A nanobody against a Xanthomonadales methyltransferase domain protein

The starting design was a nanobody with no reliably predicted position on its target, a methyltransferase type 11 domain-containing protein from Xanthomonadales. All structures here, and every verdict on whether a mutation strengthened or weakened binding, were computed rather than measured.

Target sequence: MHAPIGDVFNLAEIENLLALEWSWVSNAPLTVPAGPAISLAPARWPAMPMHSSHQSVIRLHLAGDGLGGDLNCSMSALPLETDGVQLIVVRHLFDVLGPHEELESELMRVLAPGGVLCLFGFNPASTWRLWWLQHALHGMPMPRWNSPAQTRRRLAALDAVQSQHGYLGGSWPSSSAMDARGNGQRWHGAWSLVARKQRIAARAVDSHLRRKRVELAPGLARLSSRRAGM

Starting nanobody: EVQLVESGGGLVQPGGSLRLSCAASGRTSSIDFMGWFRQAPGQEREFVALIDWSGGGTDYSDSAKGRFTISRDNAKNTVYLQMNSLKPEDTGVYFCAAIIDGYGLRLYWGQGTQVTVSS

Residues are numbered sequentially along each chain, not by an antibody scheme. All mutations were in the binder, and each round was built on and compared with the best design so far, called the baseline.

In round 1, Leu105Ile and Leu107Tyr in CDR3 were together predicted to improve binding greatly, and both entered the baseline. The nanobody now had a defined position. Its Ile105 rested against target Ala125, Ser126 and Arg129, where a loop meets a helix. Its Tyr107 lay against target Leu130 and hydrogen-bonded to the backbone of Thr127. An aromatic ring plausibly suited this nonpolar patch, but neither mutation was tested alone.

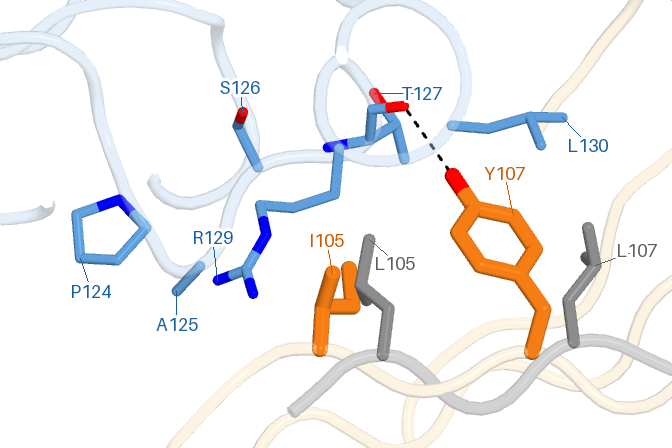
Leu105Ile and Leu107Tyr beside target Pro124 to Thr127, Arg129 and Leu130, with old side chains in gray, new ones in orange and target residues in blue. Each close-up shows one of several predicted models, with close polar atoms joined by dashes; the text follows the consensus of the predictions, so the two can differ.

Round 2 tried Asp59Thr in CDR2, which was predicted to impair binding severely and was dropped. Asp59 had hydrogen-bonded to the target loop residues Ser171 and His188, whereas the variant could not be placed with confidence. Threonine is neutral and branches close to the backbone, so it probably could not span those partners as a carboxylate did.

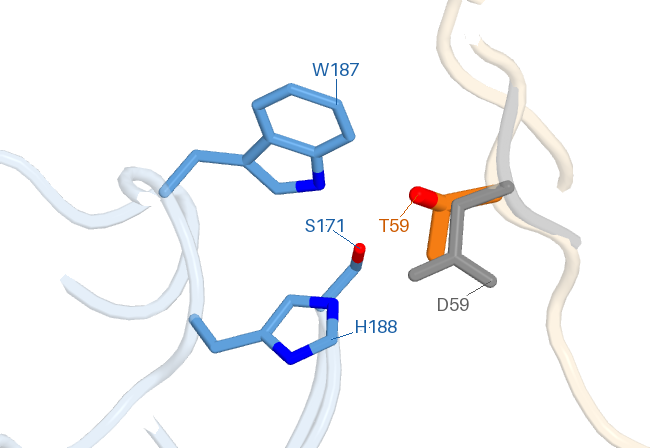
Asp59Thr, overlaid on the baseline pose, near target Ser171, Trp187 and His188.

Round 3 paired Phe33Ile in CDR1 with Asp59Arg and was predicted to be highly damaging, so the baseline stood. Phe33 had leaned on target Arg186 and Trp187, while Asp59 held target Ser171 and His188. No dependable binding mode remained. A long, positive arginine seems a poor substitute for a short hydrogen-bond acceptor, though losing the ring at 33 may also have mattered.

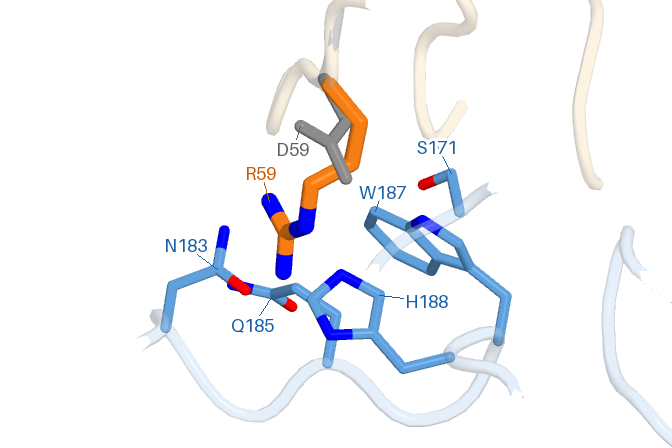
Asp59Arg, overlaid on the baseline pose, near target Ser171, Gln185, Trp187 and His188.

In round 4, Asp52Phe in CDR2 with Tyr103Ala and Tyr107Leu in CDR3 was predicted to impair binding sharply, and the set was discarded. The nanobody's placement became uncertain. Asp52 had formed a salt bridge with target Arg186 and touched Trp187, Tyr107 had engaged target Thr127 and Leu130, and Tyr103 had no consistent partner. Loss of the charge at 52 or the ring at 107 was therefore the likelier cause.

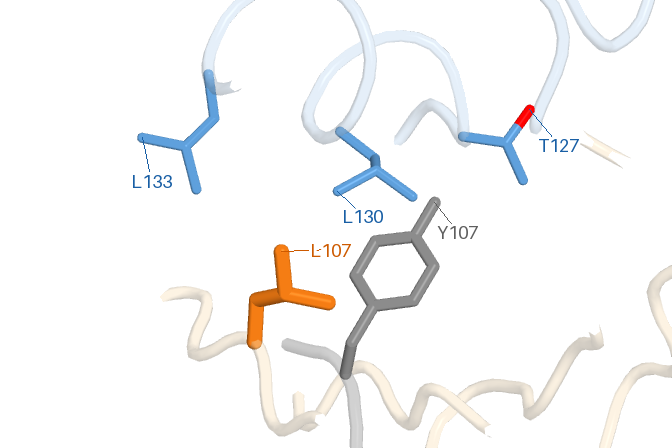
Tyr107Leu with target Thr127, Leu130 and Leu133.

Tyr107Trp, alone in round 5, was predicted to impair binding and was not kept. Tryptophan made contact with target Thr127 and Leu130 but lacked tyrosine's hydrogen bond to the Thr127 backbone. The missing bond may have contributed, or the double ring may simply have fitted this stretch of helix less well.

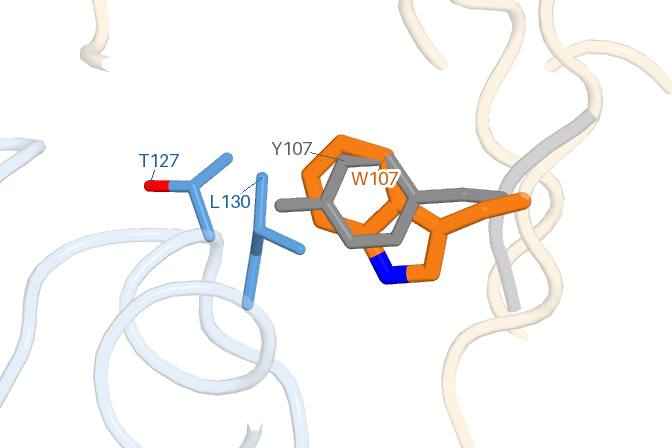
Tyr107Trp with target Thr127 and Leu130.

Round 6 combined Asp52Leu with Tyr107Trp and was predicted to be damaging, leaving the baseline unchanged. Trp107 behaved as in round 5. Leu52 stayed against target Trp187 but could not replace the salt bridge to Arg186. Elsewhere, binder Asp59 gained a hydrogen bond to the backbone of target Ser171, and binder Leu50 lost touch with target Thr127. Since Tyr107Trp was already unfavorable alone, the cost of Asp52Leu was unclear.

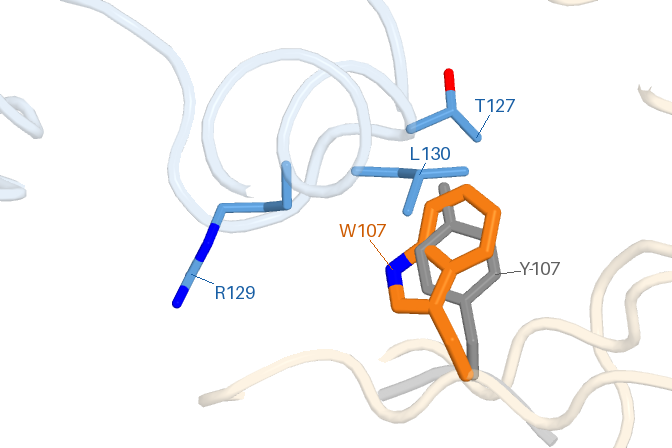
Tyr107Trp with target Thr127, Arg129 and Leu130.

In round 7, Phe33Arg and Tyr103Ala were predicted to be advantageous, and both were carried forward. Arg33 kept phenylalanine's contact with target Trp187 and added a hydrogen bond to the backbone of Ala125, while binder Asp59 gained one to target Trp187. These bonds may have outweighed the cost of bringing a positive charge near target Arg186. Position 103 had no lasting contact before or after, although an effect on CDR3 shape could not be excluded.

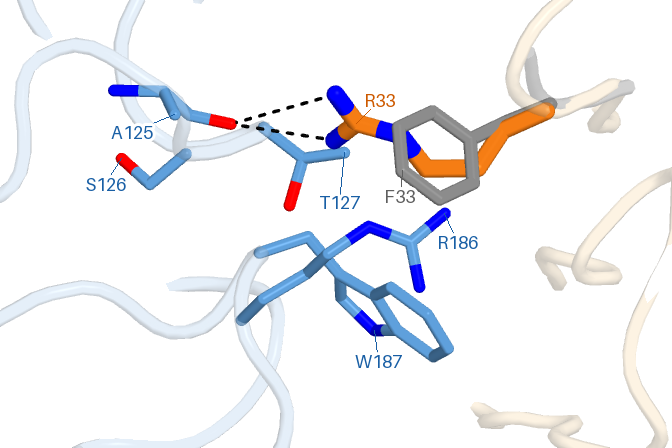
Phe33Arg with target Ala125 to Thr127, Arg186 and Trp187.

Round 8 tested Asp59Ser, which was predicted to impair binding greatly and was rejected. Serine kept the hydrogen bond to target Ser171 and lay against Trp187, but aspartate's hydrogen bonds to Trp187 and His188 were gone. Together with the threonine result, this suggested that a hydroxyl could not stand in for a carboxylate among these polar groups.

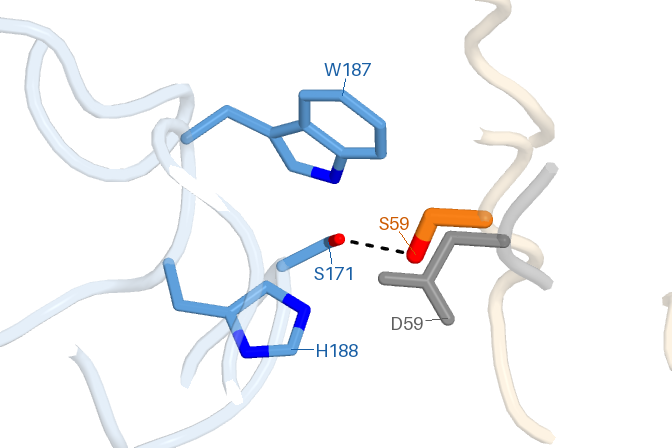
Asp59Ser with target Ser171, Trp187 and His188.

Tyr107Lys, in round 9, was predicted to be very damaging, so tyrosine stayed. Tyr107 had been hydrogen-bonded to the backbone of target Thr127, and the lysine variant found no well-defined position. A flexible, charged chain was probably a poor replacement for a flat ring so near target Leu130.

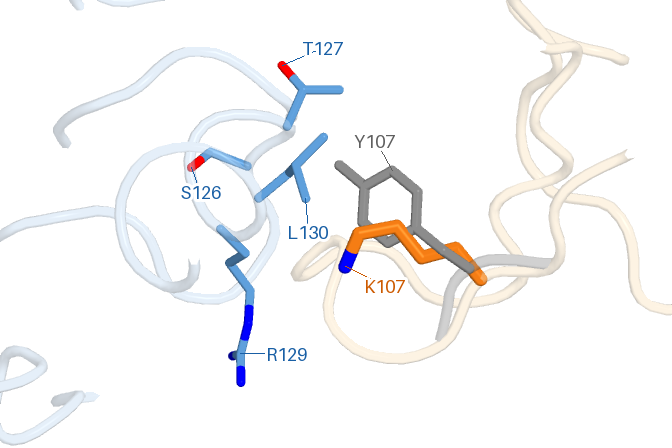
Tyr107Lys, overlaid on the baseline pose, near target Ser126, Thr127, Arg129 and Leu130.

Round 10 tried Ile105Ala, which was predicted to improve binding and joined the baseline. Where isoleucine had rested on target Ala125 and Arg129, alanine formed a main-chain hydrogen bond with the backbone of target Pro124. Binder Tyr107 also regained contact with target Leu130. The smaller side chain may have let CDR3 come close enough for the backbones to pair.

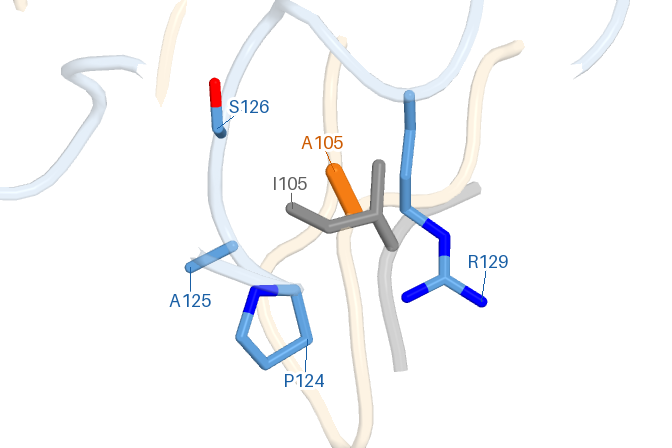
Ile105Ala with target Pro124, Ala125, Ser126 and Arg129.

In round 11, Asp32Leu in CDR1 and Asp52Leu were predicted to impair binding severely, and neither was kept. Both aspartates had formed salt bridges with target Arg186, and without them no convincing complex emerged. Leucine has roughly aspartate's branched shape but no charge, which pointed to lost electrostatic pairing. Binder Arg33 would also have faced target Arg186 without these acids to offset the repulsion.

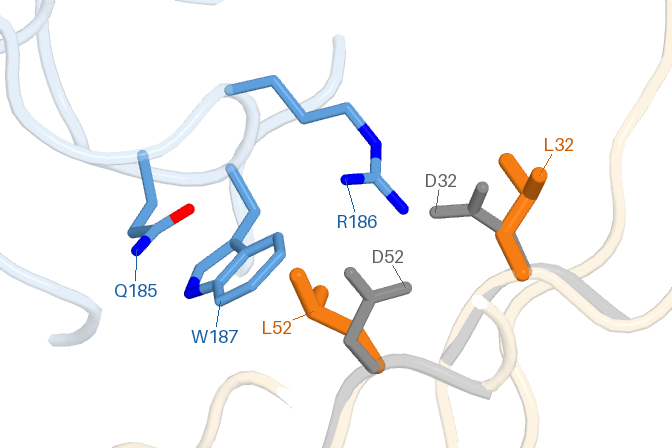
Asp32Leu and Asp52Leu, overlaid on the baseline pose, near target Gln185, Arg186 and Trp187.

Round 12 tested Arg33Ser, which was predicted to be highly damaging and was dropped. Serine only grazed target Arg186, giving up arginine's hydrogen bond to the Ala125 backbone and its contact with Trp187. New contacts from binder Glu46 to target Trp172 and from binder Asp59 to target Trp187 did not compensate. Arginine's reach appeared to be worth more than relief from the neighboring like charge.

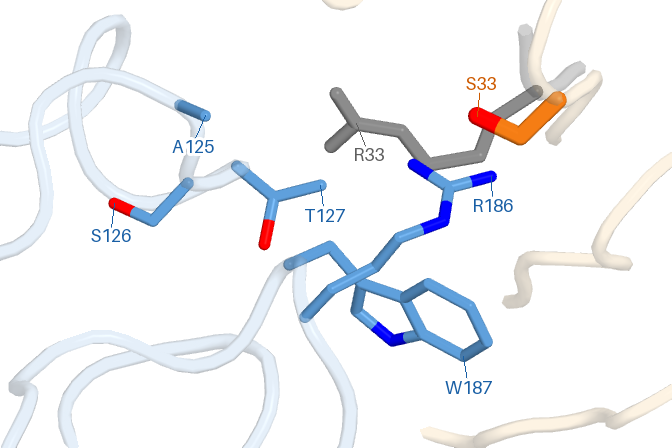
Arg33Ser with target Ala125 to Thr127, Arg186 and Trp187.

Ile99Gln in CDR3, tried in round 13, was predicted to impair binding greatly, and the baseline held. Isoleucine had only brushed target Thr127, whereas glutamine hydrogen-bonded to the backbone of target Ala125. However, the binder lost the salt bridge from Asp32 to target Arg186, the contact from Glu44 to target Gln134 and the backbone bond from Ala105 to target Pro124. Accommodating the glutamine seemingly disturbed the wider interface.

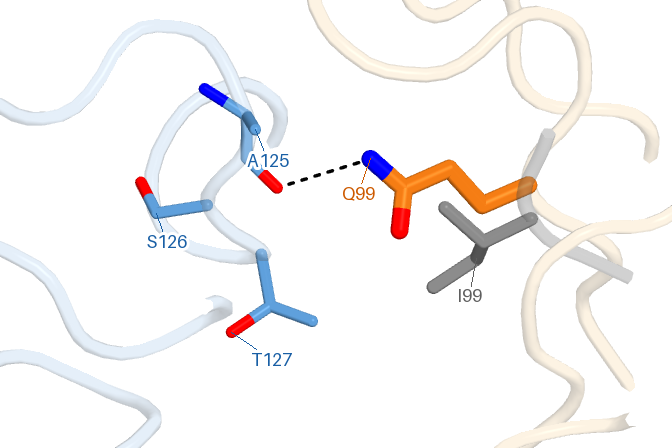
Ile99Gln with target Ala125, Ser126 and Thr127.

Round 14 combined Asp101Ala, Gly104Asp and Tyr107Phe in CDR3 and was predicted to be advantageous, so all three were adopted. Gly104 had only skimmed target Pro124, Ala125 and Arg129, but Asp104 lay along Arg129 and formed a salt bridge with it. Ala101 gave up a faint contact with target Ala125, whose backbone now hydrogen-bonded to that of binder Ala103. Phe107 sat against target Thr127 and Leu130 without tyrosine's hydrogen bond, which was thus dispensable in this setting. The new charge pair was a plausible source of the gain, but no variant isolated it.

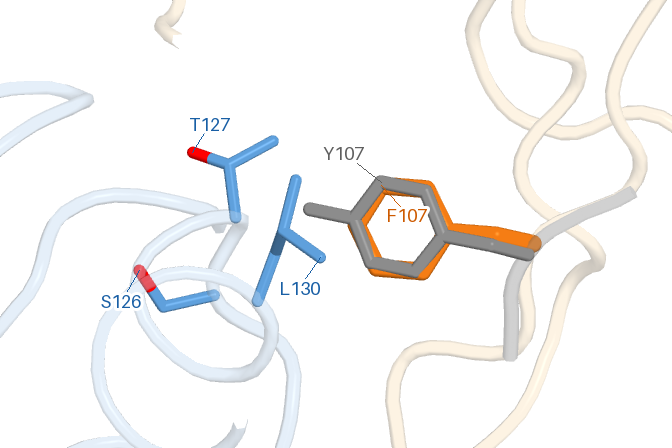
Tyr107Phe with target Ser126, Thr127 and Leu130.

In round 15, Asp32His and Asp52Pro were predicted to be very damaging and were discarded. Both new residues touched target Trp187, but neither preserved a salt bridge to Arg186. Binder Arg33 no longer lay near that arginine, and binder Ala105 lost the contacts it had in the baseline with target Ala125 and Arg129. As in round 11, losing the acids was a likely cause, and proline may also have strained CDR2.

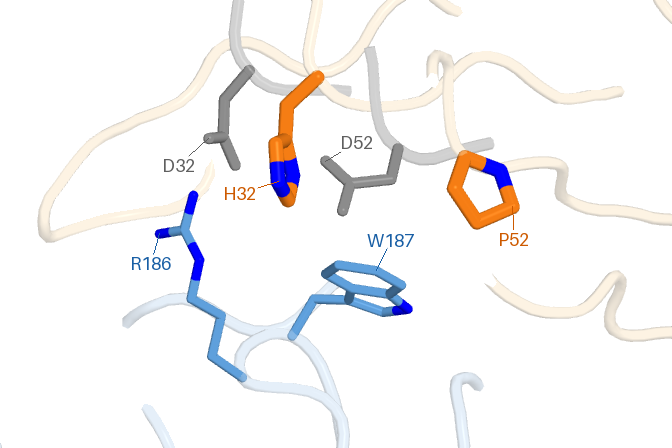
Asp32His and Asp52Pro with target Arg186 and Trp187.

Round 16 made Asp52Gly, Gly57Met and Asp59His in CDR2, a set that was predicted to impair binding sharply and was rejected. The variant had no trustworthy placement. It removed the acid paired with target Arg186 and the acid bonded to target Ser171 and His188, and added bulk where Gly57 had lightly touched target Gln185 and Trp187. Earlier results made position 59 a suspect, but the effects could not be separated.

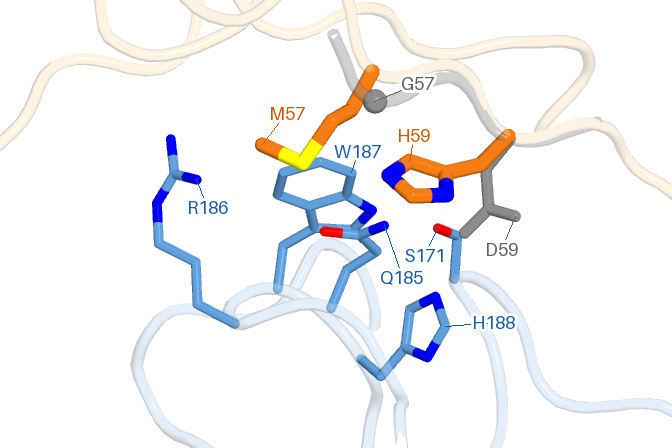
Asp59His and Gly57Met, overlaid on the baseline pose, near target Ser171 and Gln185 to His188.

Round 17 tried Asp32Glu, which was predicted to be highly damaging and was not kept. Glu32 still formed a salt bridge with target Arg186, but binder Asp52 lost its own, and binder Arg33 was no longer close to that arginine. The extra methylene may have drawn Arg186 out of the position where both acids could reach it.

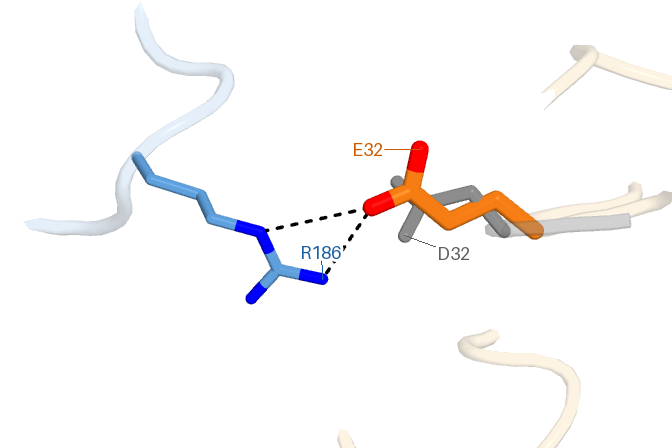
Asp32Glu with target Arg186.

The best design overall came from round 14. It was predicted to bind far better than the start, with a confidently modelled interface, and differed from it by Phe33Arg, Asp101Ala, Tyr103Ala, Gly104Asp, Leu105Ala and Leu107Phe.

Final nanobody: EVQLVESGGGLVQPGGSLRLSCAASGRTSSIDRMGWFRQAPGQEREFVALIDWSGGGTDYSDSAKGRFTISRDNAKNTVYLQMNSLKPEDTGVYFCAAIIAGADARFYWGQGTQVTVSS

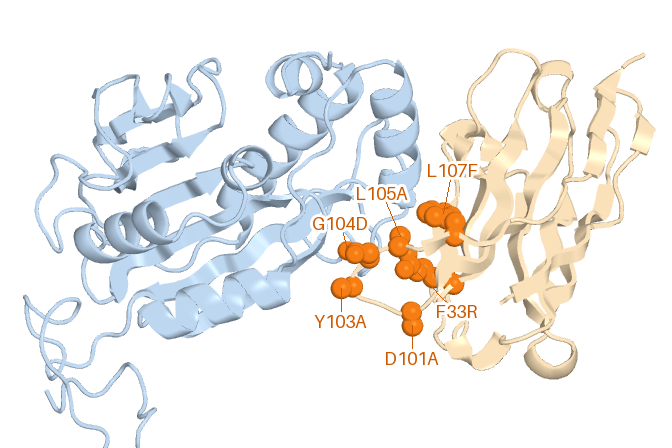
The final complex, with the target in pale blue, the binder in pale orange and side chains that differ from the start as orange spheres.

Against the target's loops, the predictions favored short acids at three binder positions: Asp32 and Asp52 sharing target Arg186, and Asp59 linking target Ser171 and His188. They also favored arginine at binder position 33, long enough to lie on target Trp187 and reach the backbone of Ala125.

In CDR3, they favored a small residue at 105 for backbone pairing with target Pro124 and a single aromatic ring at 107 against target Thr127 and Leu130. The best combination also placed an acid at 104 opposite target Arg129. The framework contributed too, though it was never varied: binder Phe37, Arg45 and Trp109 met target Leu130, binder Phe37 and Phe47 met target Trp172, binder Glu44 hydrogen-bonded to target His138, and binder Asp62 to target Ser174 and Ser176.

The predictions argued against replacing binder Asp59, removing the acids around target Arg186, or even lengthening binder Asp32 to glutamate. They also disfavored serine at 33, lysine or tryptophan at 107, and glutamine at 99, where a new hydrogen bond came at the expense of established contacts.